The target is the ribonuclease P protein component from Actinomycetes: MLPSRHRLRHRAEFAAVMRGTGGARAASRLVVVHAKRTDARTGEPPRVGFVVSKKVGTAVTRNRVKRRLRALVAARLSGIPAGHDLVVRANPACSTASSAALGADLDRVLPAALGRVRR

The starting antibody Fv, numbered sequentially along each chain, is: VH: QVQLQQSGPRLVRPSQTLSLTCAISGDSITNIYVAWSWIRQSPSRGLEWLGRTLYLSSFVNDYAVSVKSRITVNPDTSRNQFTLQLNSVTPEDTALYYCARLSYSESALDIWGQGTLVTVSS VL: QSALTQPASVSGSPGQSITISCTGTSSDMGDDYFLSWYQQHPDKAPKVLLYEYSKRPSGVSSRFSGSKSGNTASLTISGLQAEDQADYHCSSTQAGGVSVFGGGTKLTVL

This is the structural model for those sequences.
Amino acid sequence: MLPSRHRLRHRAEFAAVMRGTGGARAASRLVVVHAKRTDARTGEPPRVGFVVSKKVGTAVTRNRVKRRLRALVAARLSGIPAGHDLVVRANPACSTASSAALGADLDRVLPAALGRVRR
Amino acid sequence: QVQLQQSGPRLVRPSQTLSLTCAISGDSITNIYVAWSWIRQSPSRGLEWLGRTLYLSSFVNDYAVSVKSRITVNPDTSRNQFTLQLNSVTPEDTALYYCARLSYSESALDIWGQGTLVTVSS
Amino acid sequence: QSALTQPASVSGSPGQSITISCTGTSSDMGDDYFLSWYQQHPDKAPKVLLYEYSKRPSGVSSRFSGSKSGNTASLTISGLQAEDQADYHCSSTQAGGVSVFGGGTKLTVL
Repeated sequence: MLPSRHRLRHRAEFAAVMRGTGGARAASRLVVVHAKRTDARTGEPPRVGFVVSKKVGTAVTRNRVKRRLRALVAARLSGIPAGHDLVVRANPACSTASSAALGADLDRVLPAALGRVRR
Repeated sequence: QVQLQQSGPRLVRPSQTLSLTCAISGDSITNIYVAWSWIRQSPSRGLEWLGRTLYLSSFVNDYAVSVKSRITVNPDTSRNQFTLQLNSVTPEDTALYYCARLSYSESALDIWGQGTLVTVSS
Repeated sequence: QSALTQPASVSGSPGQSITISCTGTSSDMGDDYFLSWYQQHPDKAPKVLLYEYSKRPSGVSSRFSGSKSGNTASLTISGLQAEDQADYHCSSTQAGGVSVFGGGTKLTVL
């Protein structure tokens, strides 16, 4: 569960992270993380948005996957530097994955995305 | 400049635990933009990635399937070093062992230790 | 062991160009994987030569270049010199630092 100061909300914010210049991404079997550092938010808390496509499953399944990803990211939030916006996208394999498997993939992908955006 | 200095015994008896240390200078083991890895090299297997530790909010380990049941990588923040423990060794674990840093920005092993040849024999 | 295939050996004469191949599967060479090349002289640790298929770290000669075509990456060494005699390794790296290595190529300078 993410506090409101840590949430991406608007379509334009998602688009800026996922398709804007200066972003980077890293991917695993279960998740993709897009990261972007923005001068406008230097020193501001990191913000995170979540994307779970219809390919993941039913609305019930997508809501469950989204809740799990929110909890897992919240537990790692202290490791995400200020001034960064992230979008975490669930791949279809998430529909049958455990919370432990999702966490392991996030631990691989979050540092990689952050390191790639720093260059 | 970043350097990795390896230490540890060169002879280990079968069934015992192989233990090696990699000391880091010029960088921190809690650097969030890198991972700290162990690799070994033998004539029969070539270069073989064994595992790594990385730091985000805490240390997180990942290991090669081939050794996963026997391996531990232990970070030590107070000494700025990380260790390899490989349990229940056999002569097939005889190899030249390296520690190395993975840079996330390059997705490459950009700094290597000097290597430690470990022989497993009775 | 490794899904990456390299020739066991390659040779060339001083001044010539040589190419070393590294072939994987689509799962080793996909958009989210990065291939790097390492040079290793006898009794020395490997040294990164190229990253992201073709990018050179600071201090690496422009005689070393890289490319990718389909599932094959290539390391090209132009103006071959005696000190280029070494083992060359390719590696594919996933997020989080999980790596797979090729079998290695011994380059002999004639």

All structures and effects here come from comparing computed models, and none is measured.

## Candidate 1: heavy Y33F

Heavy Tyr33, in CDR-H1, lies against target Leu114, Gly115 and Arg118. Y33F is predicted to reduce affinity. Phenylalanine keeps the same partners, so the missing hydroxyl may matter, although the contacts do not show how.

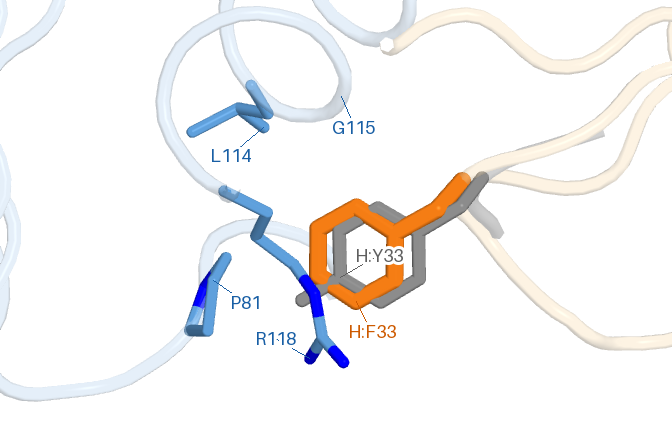
Heavy Y33F, with the old side chain gray, the new one orange, and target Pro81, Leu114, Gly115 and Arg118 blue. Here and below, any dashes link polar atoms that lie close in one sampled model; a bond that most other predictions lack is treated as absent in the text.

## Candidate 2: heavy L56I + Y104R

Heavy Leu56 touches target Gly79, Leu110 and Pro111, while heavy Tyr104 covers target Pro111, Ala112 and Gly115. The pair makes the modelled binder far less sticky, and no reliable pose emerges. Arginine may suit this nonpolar patch poorly, but either mutation could be responsible.

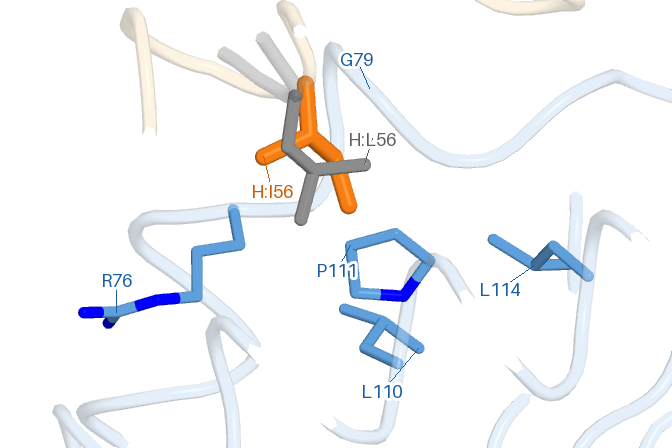
Heavy L56I beside target Gly79, Leu110 and Pro111.

## Candidate 3: heavy S105E + light D32E

Heavy Ser105 grazes target Gly115, and light Asp32 forms a salt bridge with target Arg25 while touching Ala27. Per the model, these mutations probably impair recognition severely. The binder cannot be placed with confidence, leaving no contacts to explain the loss.

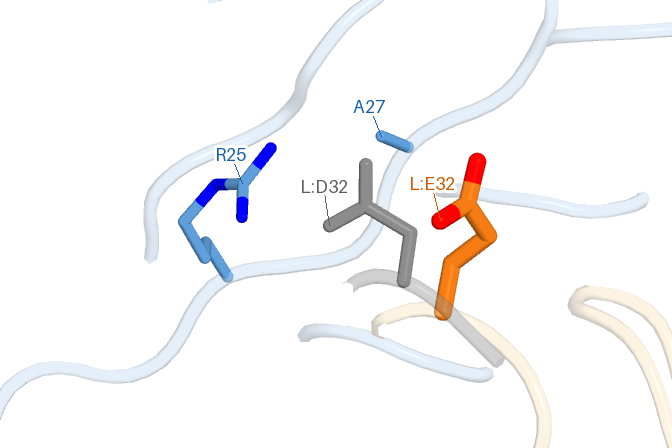
Light D32E beside target Arg25 and Ala27.

## Candidate 4: light D32Y

Light Asp32, the CDR-L1 partner of target Arg25 and Ala27, now changes alone. The predicted verdict is beneficial, and D32Y enters the working design. Tyrosine gives up the salt bridge and lies along target Ala27, Ser28 and Arg29, where its broad ring plausibly compensates by covering more surface.

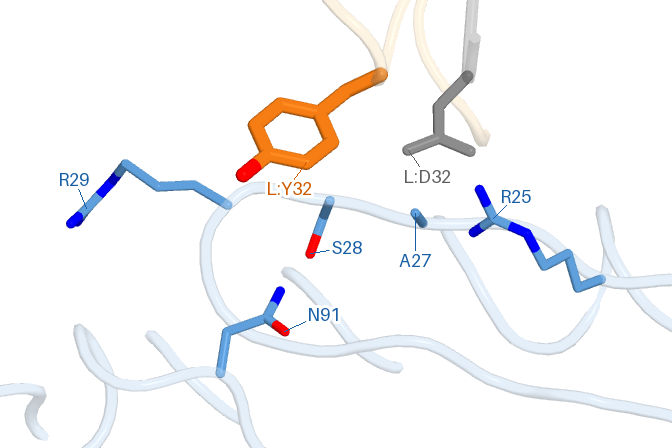
Light D32Y beside target Arg25, Ala27, Ser28 and Arg29.

## Candidate 5: heavy L54N + light F34W

Heavy Leu54 rests on target Pro111, and light Phe34 on target Arg116. Together the mutations reduce predicted affinity. Tryptophan keeps its partner, but asparagine only brushes target Asp107 and Pro111. Weaker nonpolar packing against the proline is a possible cause, though neither mutation is isolated.

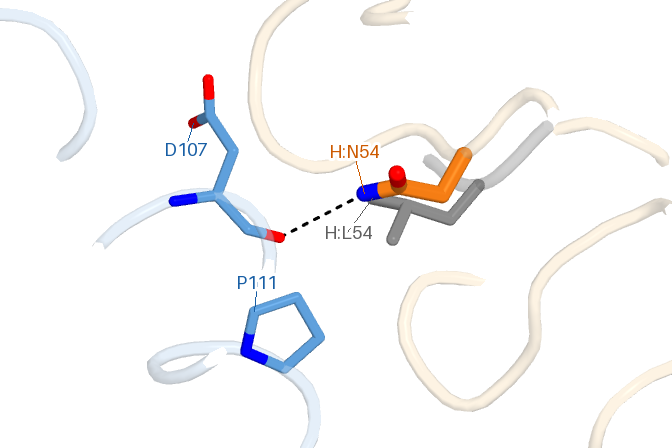
Heavy L54N beside target Asp107 and Pro111.

## Candidate 6: heavy L56P

In the working design, heavy Leu56 contacts target Gly79 and Leu110. L56P is expected to make the binder much less sticky. Proline only skims the surface, heavy Ile32 leaves target Pro81, and light Gly96 loses its backbone hydrogen bond to target Arg108. Proline's short reach and constrained backbone may unsettle the wider interface.

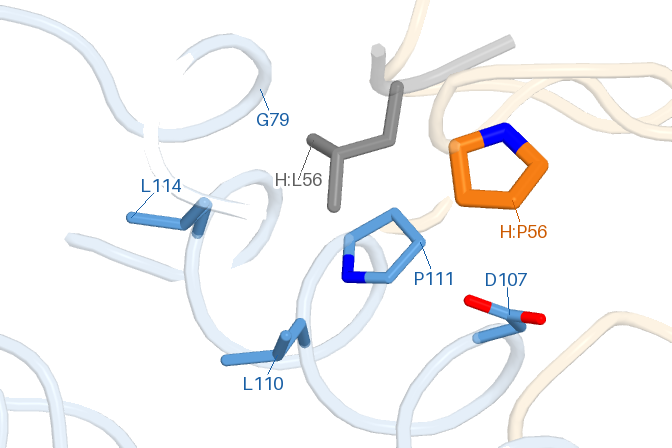
Heavy L56P beside target Gly79, Asp107, Leu110 and Pro111.

## Candidate 7: heavy L54F + V60I

Heavy Leu54 and Val60, both in CDR-H2, meet target Pro111 and Asp107 respectively. The model suggests that enlarging both greatly impairs recognition. Each keeps its partner, phenylalanine also reaches target Asp107, and heavy Ser57 gains hydrogen bonds, but light Ala95 loses target Arg108. The added bulk may shift how the binder sits.

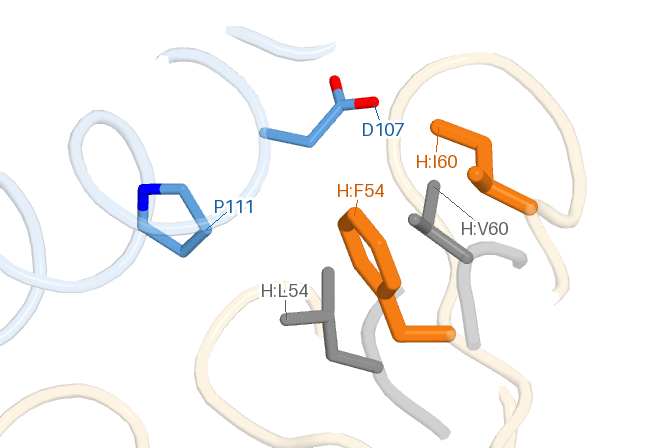
Heavy L54F + V60I beside target Asp107 and Pro111.

## Candidate 8: heavy Y33F + light F34Y

Heavy Tyr33 lies on target Leu114, Gly115 and Arg118, and light Phe34 on target Arg116. The computed verdict is strongly detrimental. Both rings keep their partners, and light Tyr34 adds a hydrogen bond to target Arg116. Y33F is suspect because it hurts alone, but the contacts do not explain so large a loss.

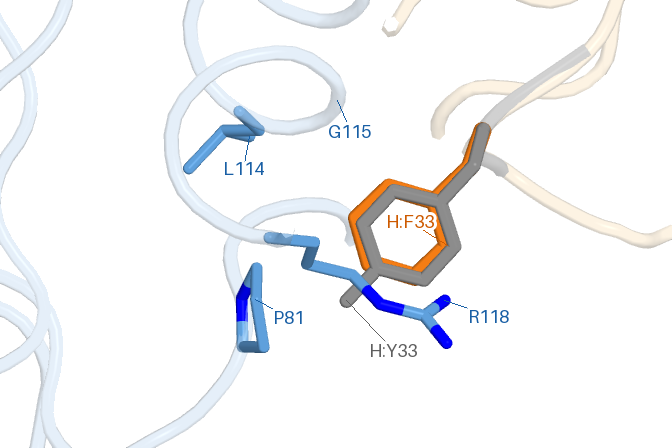
Heavy Y33F beside target Leu114, Gly115 and Arg118.

## Candidate 9: light F34Y + G96A

Light Phe34 touches target Arg116, while light Gly96 makes a backbone-to-backbone hydrogen bond with target Arg108. This variant sharply reduces predicted affinity. Both interactions survive, tyrosine again adds its hydrogen bond, and alanine leans on target Arg108. These contacts offer no clear reason for the drop.

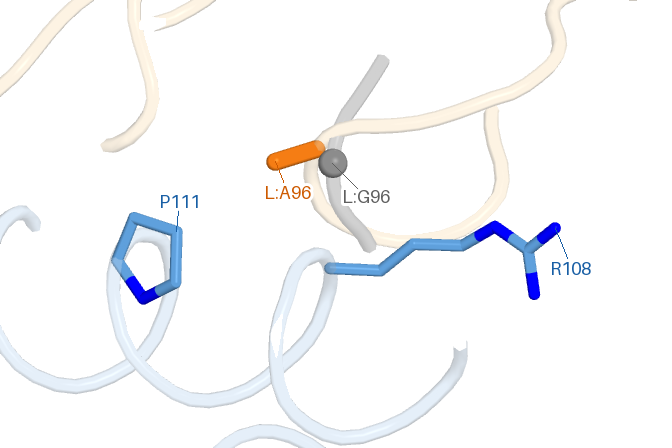
Light G96A beside target Arg108 and Pro111.

## Candidate 10: heavy L54F

Heavy Leu54, which rests on target Pro111, now changes by itself. L54F leaves the modelled binder less sticky. The ring adds target Asp107, but despite gains elsewhere, heavy Val60 loses that residue and heavy Asp62 loses its salt bridge to target Arg108. A larger side chain here seems to disturb its neighbours.

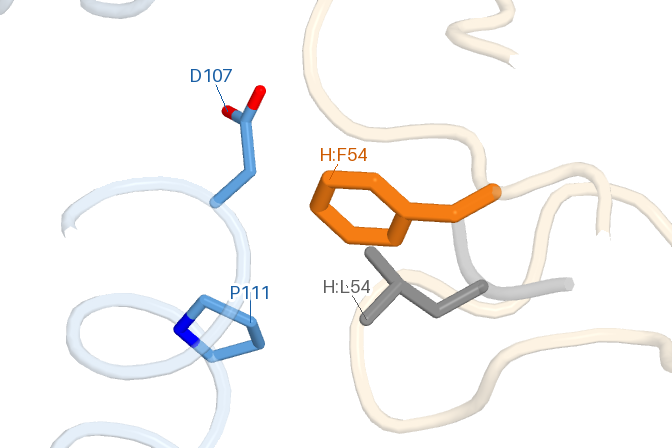
Heavy L54F beside target Asp107 and Pro111.

## Candidate 11: heavy Y33Q

The heavy Tyr33 ring spans target Leu114, Gly115 and Arg118. Per the model, Y33Q probably damages recognition badly. Glutamine touches target Gly115 and hydrogen-bonds to its backbone but loses the other partners, and heavy Ile32 leaves target Pro81. A polar bond apparently cannot replace the ring's coverage.

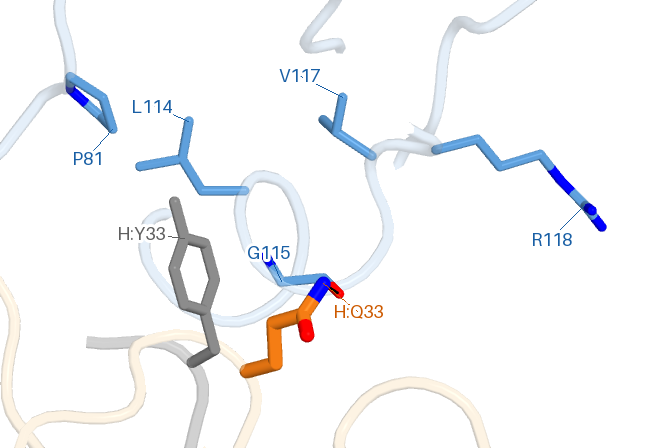
Heavy Y33Q beside target Pro81, Leu114, Gly115 and Arg118.

## Candidate 12: heavy Y33W + Y104Q

Heavy Tyr33 covers target Leu114, Gly115 and Arg118, and heavy Tyr104 covers Pro111 and Ala112 on the same target helix. The predicted verdict is severely detrimental. No dependable pose results. Enlarging one ring while removing the other may spoil the fit, but their shares cannot be separated.

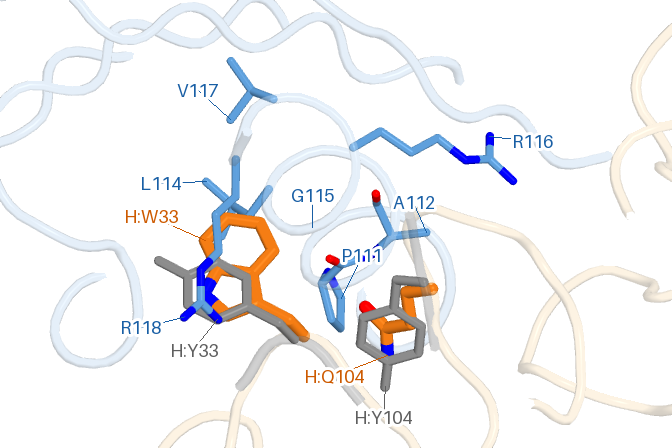
Heavy Y33W + Y104Q, laid onto the earlier design's pose, beside target Pro111, Ala112, Leu114, Gly115 and Arg118.

## Candidate 13: heavy L56R + S57R

Heavy Leu56 contacts target Gly79 and Leu110, while heavy Ser57 lightly brushes target Ala75, Arg76, Ser78 and Gly79. The pair is predicted to reduce affinity greatly. The pose becomes uncertain, perhaps because two long, positive side chains suit neither the nonpolar surface nor nearby target Arg76.

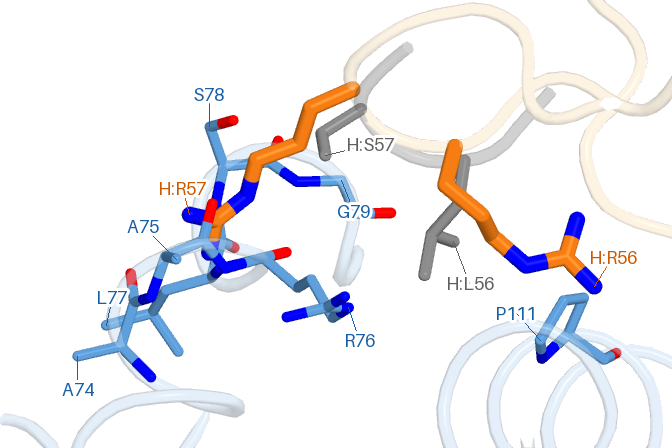
Heavy L56R + S57R, laid onto the earlier design's pose, beside target Ala75, Arg76, Ser78 and Gly79.

## Candidate 14: heavy S57V + light F34Y

Heavy Ser57 sits loosely by target Arg76 and its neighbours, and light Phe34 rests on target Arg116. The mutations make the modelled binder stickier, and both join the working design. Valine presses against target Arg76, heavy Leu56 regains target Pro111, and tyrosine touches target Arg116 without a hydrogen bond. Better CDR-H2 packing is a plausible reason, since arginine offers a nonpolar stem, but neither mutation is tested alone.

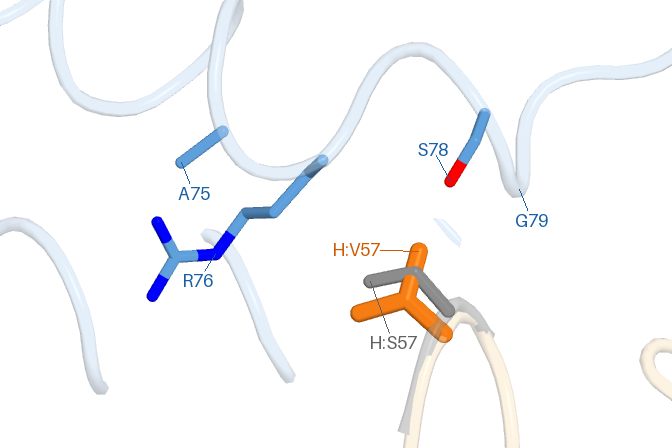
Heavy S57V beside target Ala75, Arg76, Ser78 and Gly79.

## Candidate 15: heavy S107F + light G96V

Heavy Ser107 now only grazes target Arg116, and light Gly96 holds its backbone bond to target Arg108. Per the model, the pair probably enhances recognition, and both are carried forward. Phenylalanine lies against target Ala112 and Arg116, while valine trades the bond for contact with target Ser28, Asp105 and Arg108. Heavy Val60 and Asn61 also engage target Arg108. Together the larger side chains likely fill loosely packed space.

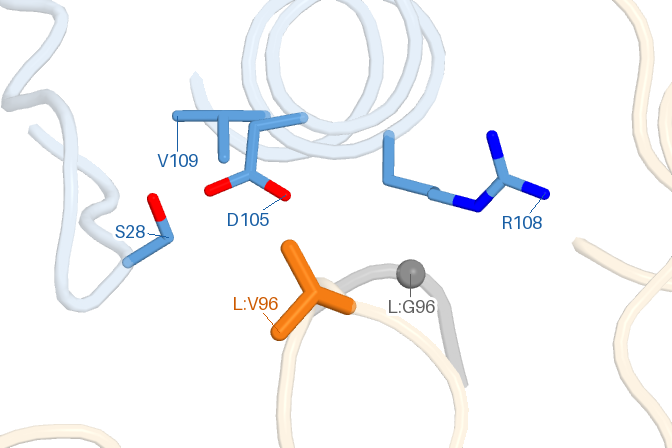
Light G96V, with the old binder laid onto the new pose, beside target Ser28, Asp105 and Arg108.

## Candidate 16: heavy N31R + L54G

Heavy Asn31 just reaches target Arg118, and heavy Leu54 now only skims target Asp107, Arg108 and Pro111. The computed verdict is detrimental. The new arginine puts a positive charge near target Arg118, and glycine makes no lasting contact. Repulsion, lost packing or a looser loop could each contribute.

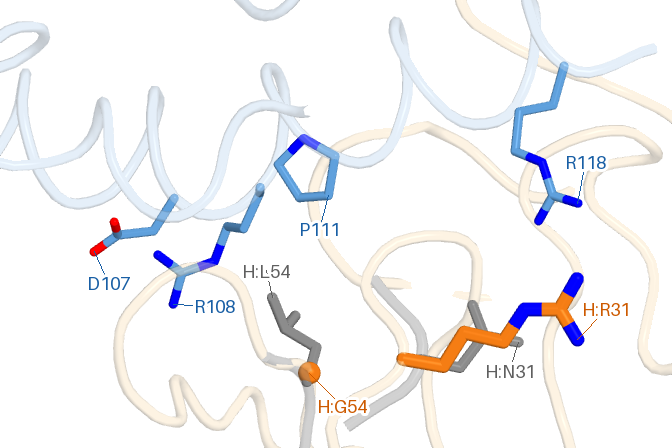
Heavy N31R + L54G beside target Asp107, Arg108, Pro111 and Arg118.

## Candidate 17: heavy F107M + light Y32D

Heavy Phe107 touches target Ala112 and Arg116, and light Tyr32 follows target Ala27, Ser28 and Arg29. The variant is predicted to be roughly neutral for affinity, so the working design stays. Methionine keeps only target Arg116, to which light Tyr34 now hydrogen-bonds. Aspartate touches target Ala27 and restores the salt bridge to target Arg25. These polar gains may offset the lost packing.

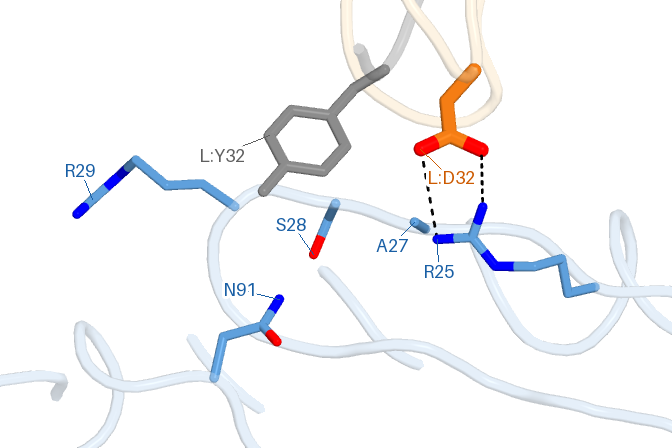
Light Y32D beside target Arg25, Ala27, Ser28 and Arg29.

## What the predictions favor

Candidate 15 is the best design overall and is predicted to bind far better than the start. It carries heavy S57V + S107F and light D32Y + F34Y + G96V: VH: QVQLQQSGPRLVRPSQTLSLTCAISGDSITNIYVAWSWIRQSPSRGLEWLGRTLYLVSFVNDYAVSVKSRITVNPDTSRNQFTLQLNSVTPEDTALYYCARLSYSEFALDIWGQGTLVTVSS VL: QSALTQPASVSGSPGQSITISCTGTSSDMGDYYYLSWYQQHPDKAPKVLLYEYSKRPSGVSSRFSGSKSGNTASLTISGLQAEDQADYHCSSTQAVGVSVFGGGTKLTVL

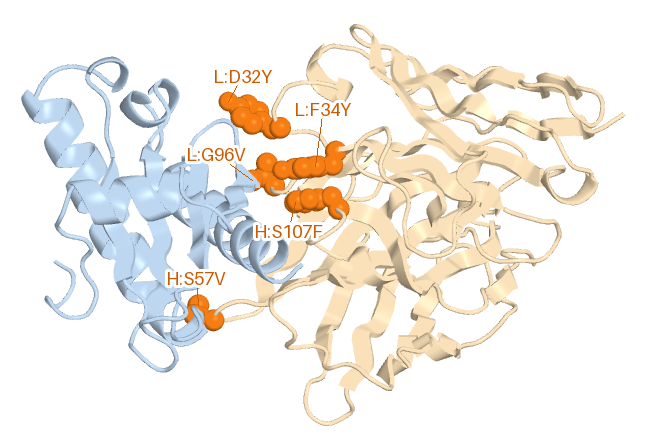
The final complex, with the target pale blue, the binder pale orange, and side chains that differ from the start as orange spheres.

The predictions favor aromatic and nonpolar cover over the target helix from Asp107 to Arg118 and the neighbouring patch at Arg76 and Gly79. That means keeping heavy Tyr33, Leu54 and Leu56, and probably heavy Tyr104, which changes only in pairs. Heavy Val57 with light Tyr34, and heavy Phe107 with light Val96, are favored as combinations. In the final model, heavy Asp62 and light Glu52 add salt bridges to target Arg108 and Arg116 respectively. Light position 32 favors tyrosine, although aspartate does about as well alongside heavy Met107.

The predictions argue against proline at heavy 56, either shrinking or enlarging heavy 54, and even conservative swaps at heavy 33. Every candidate that brings another arginine to this arginine-rich surface also fares worse, though none tests one alone. An extra hydrogen bond does not by itself signal improvement, whereas each favored step extends side-chain packing while leaving heavy Tyr33, Leu54, Leu56 and Tyr104 unchanged.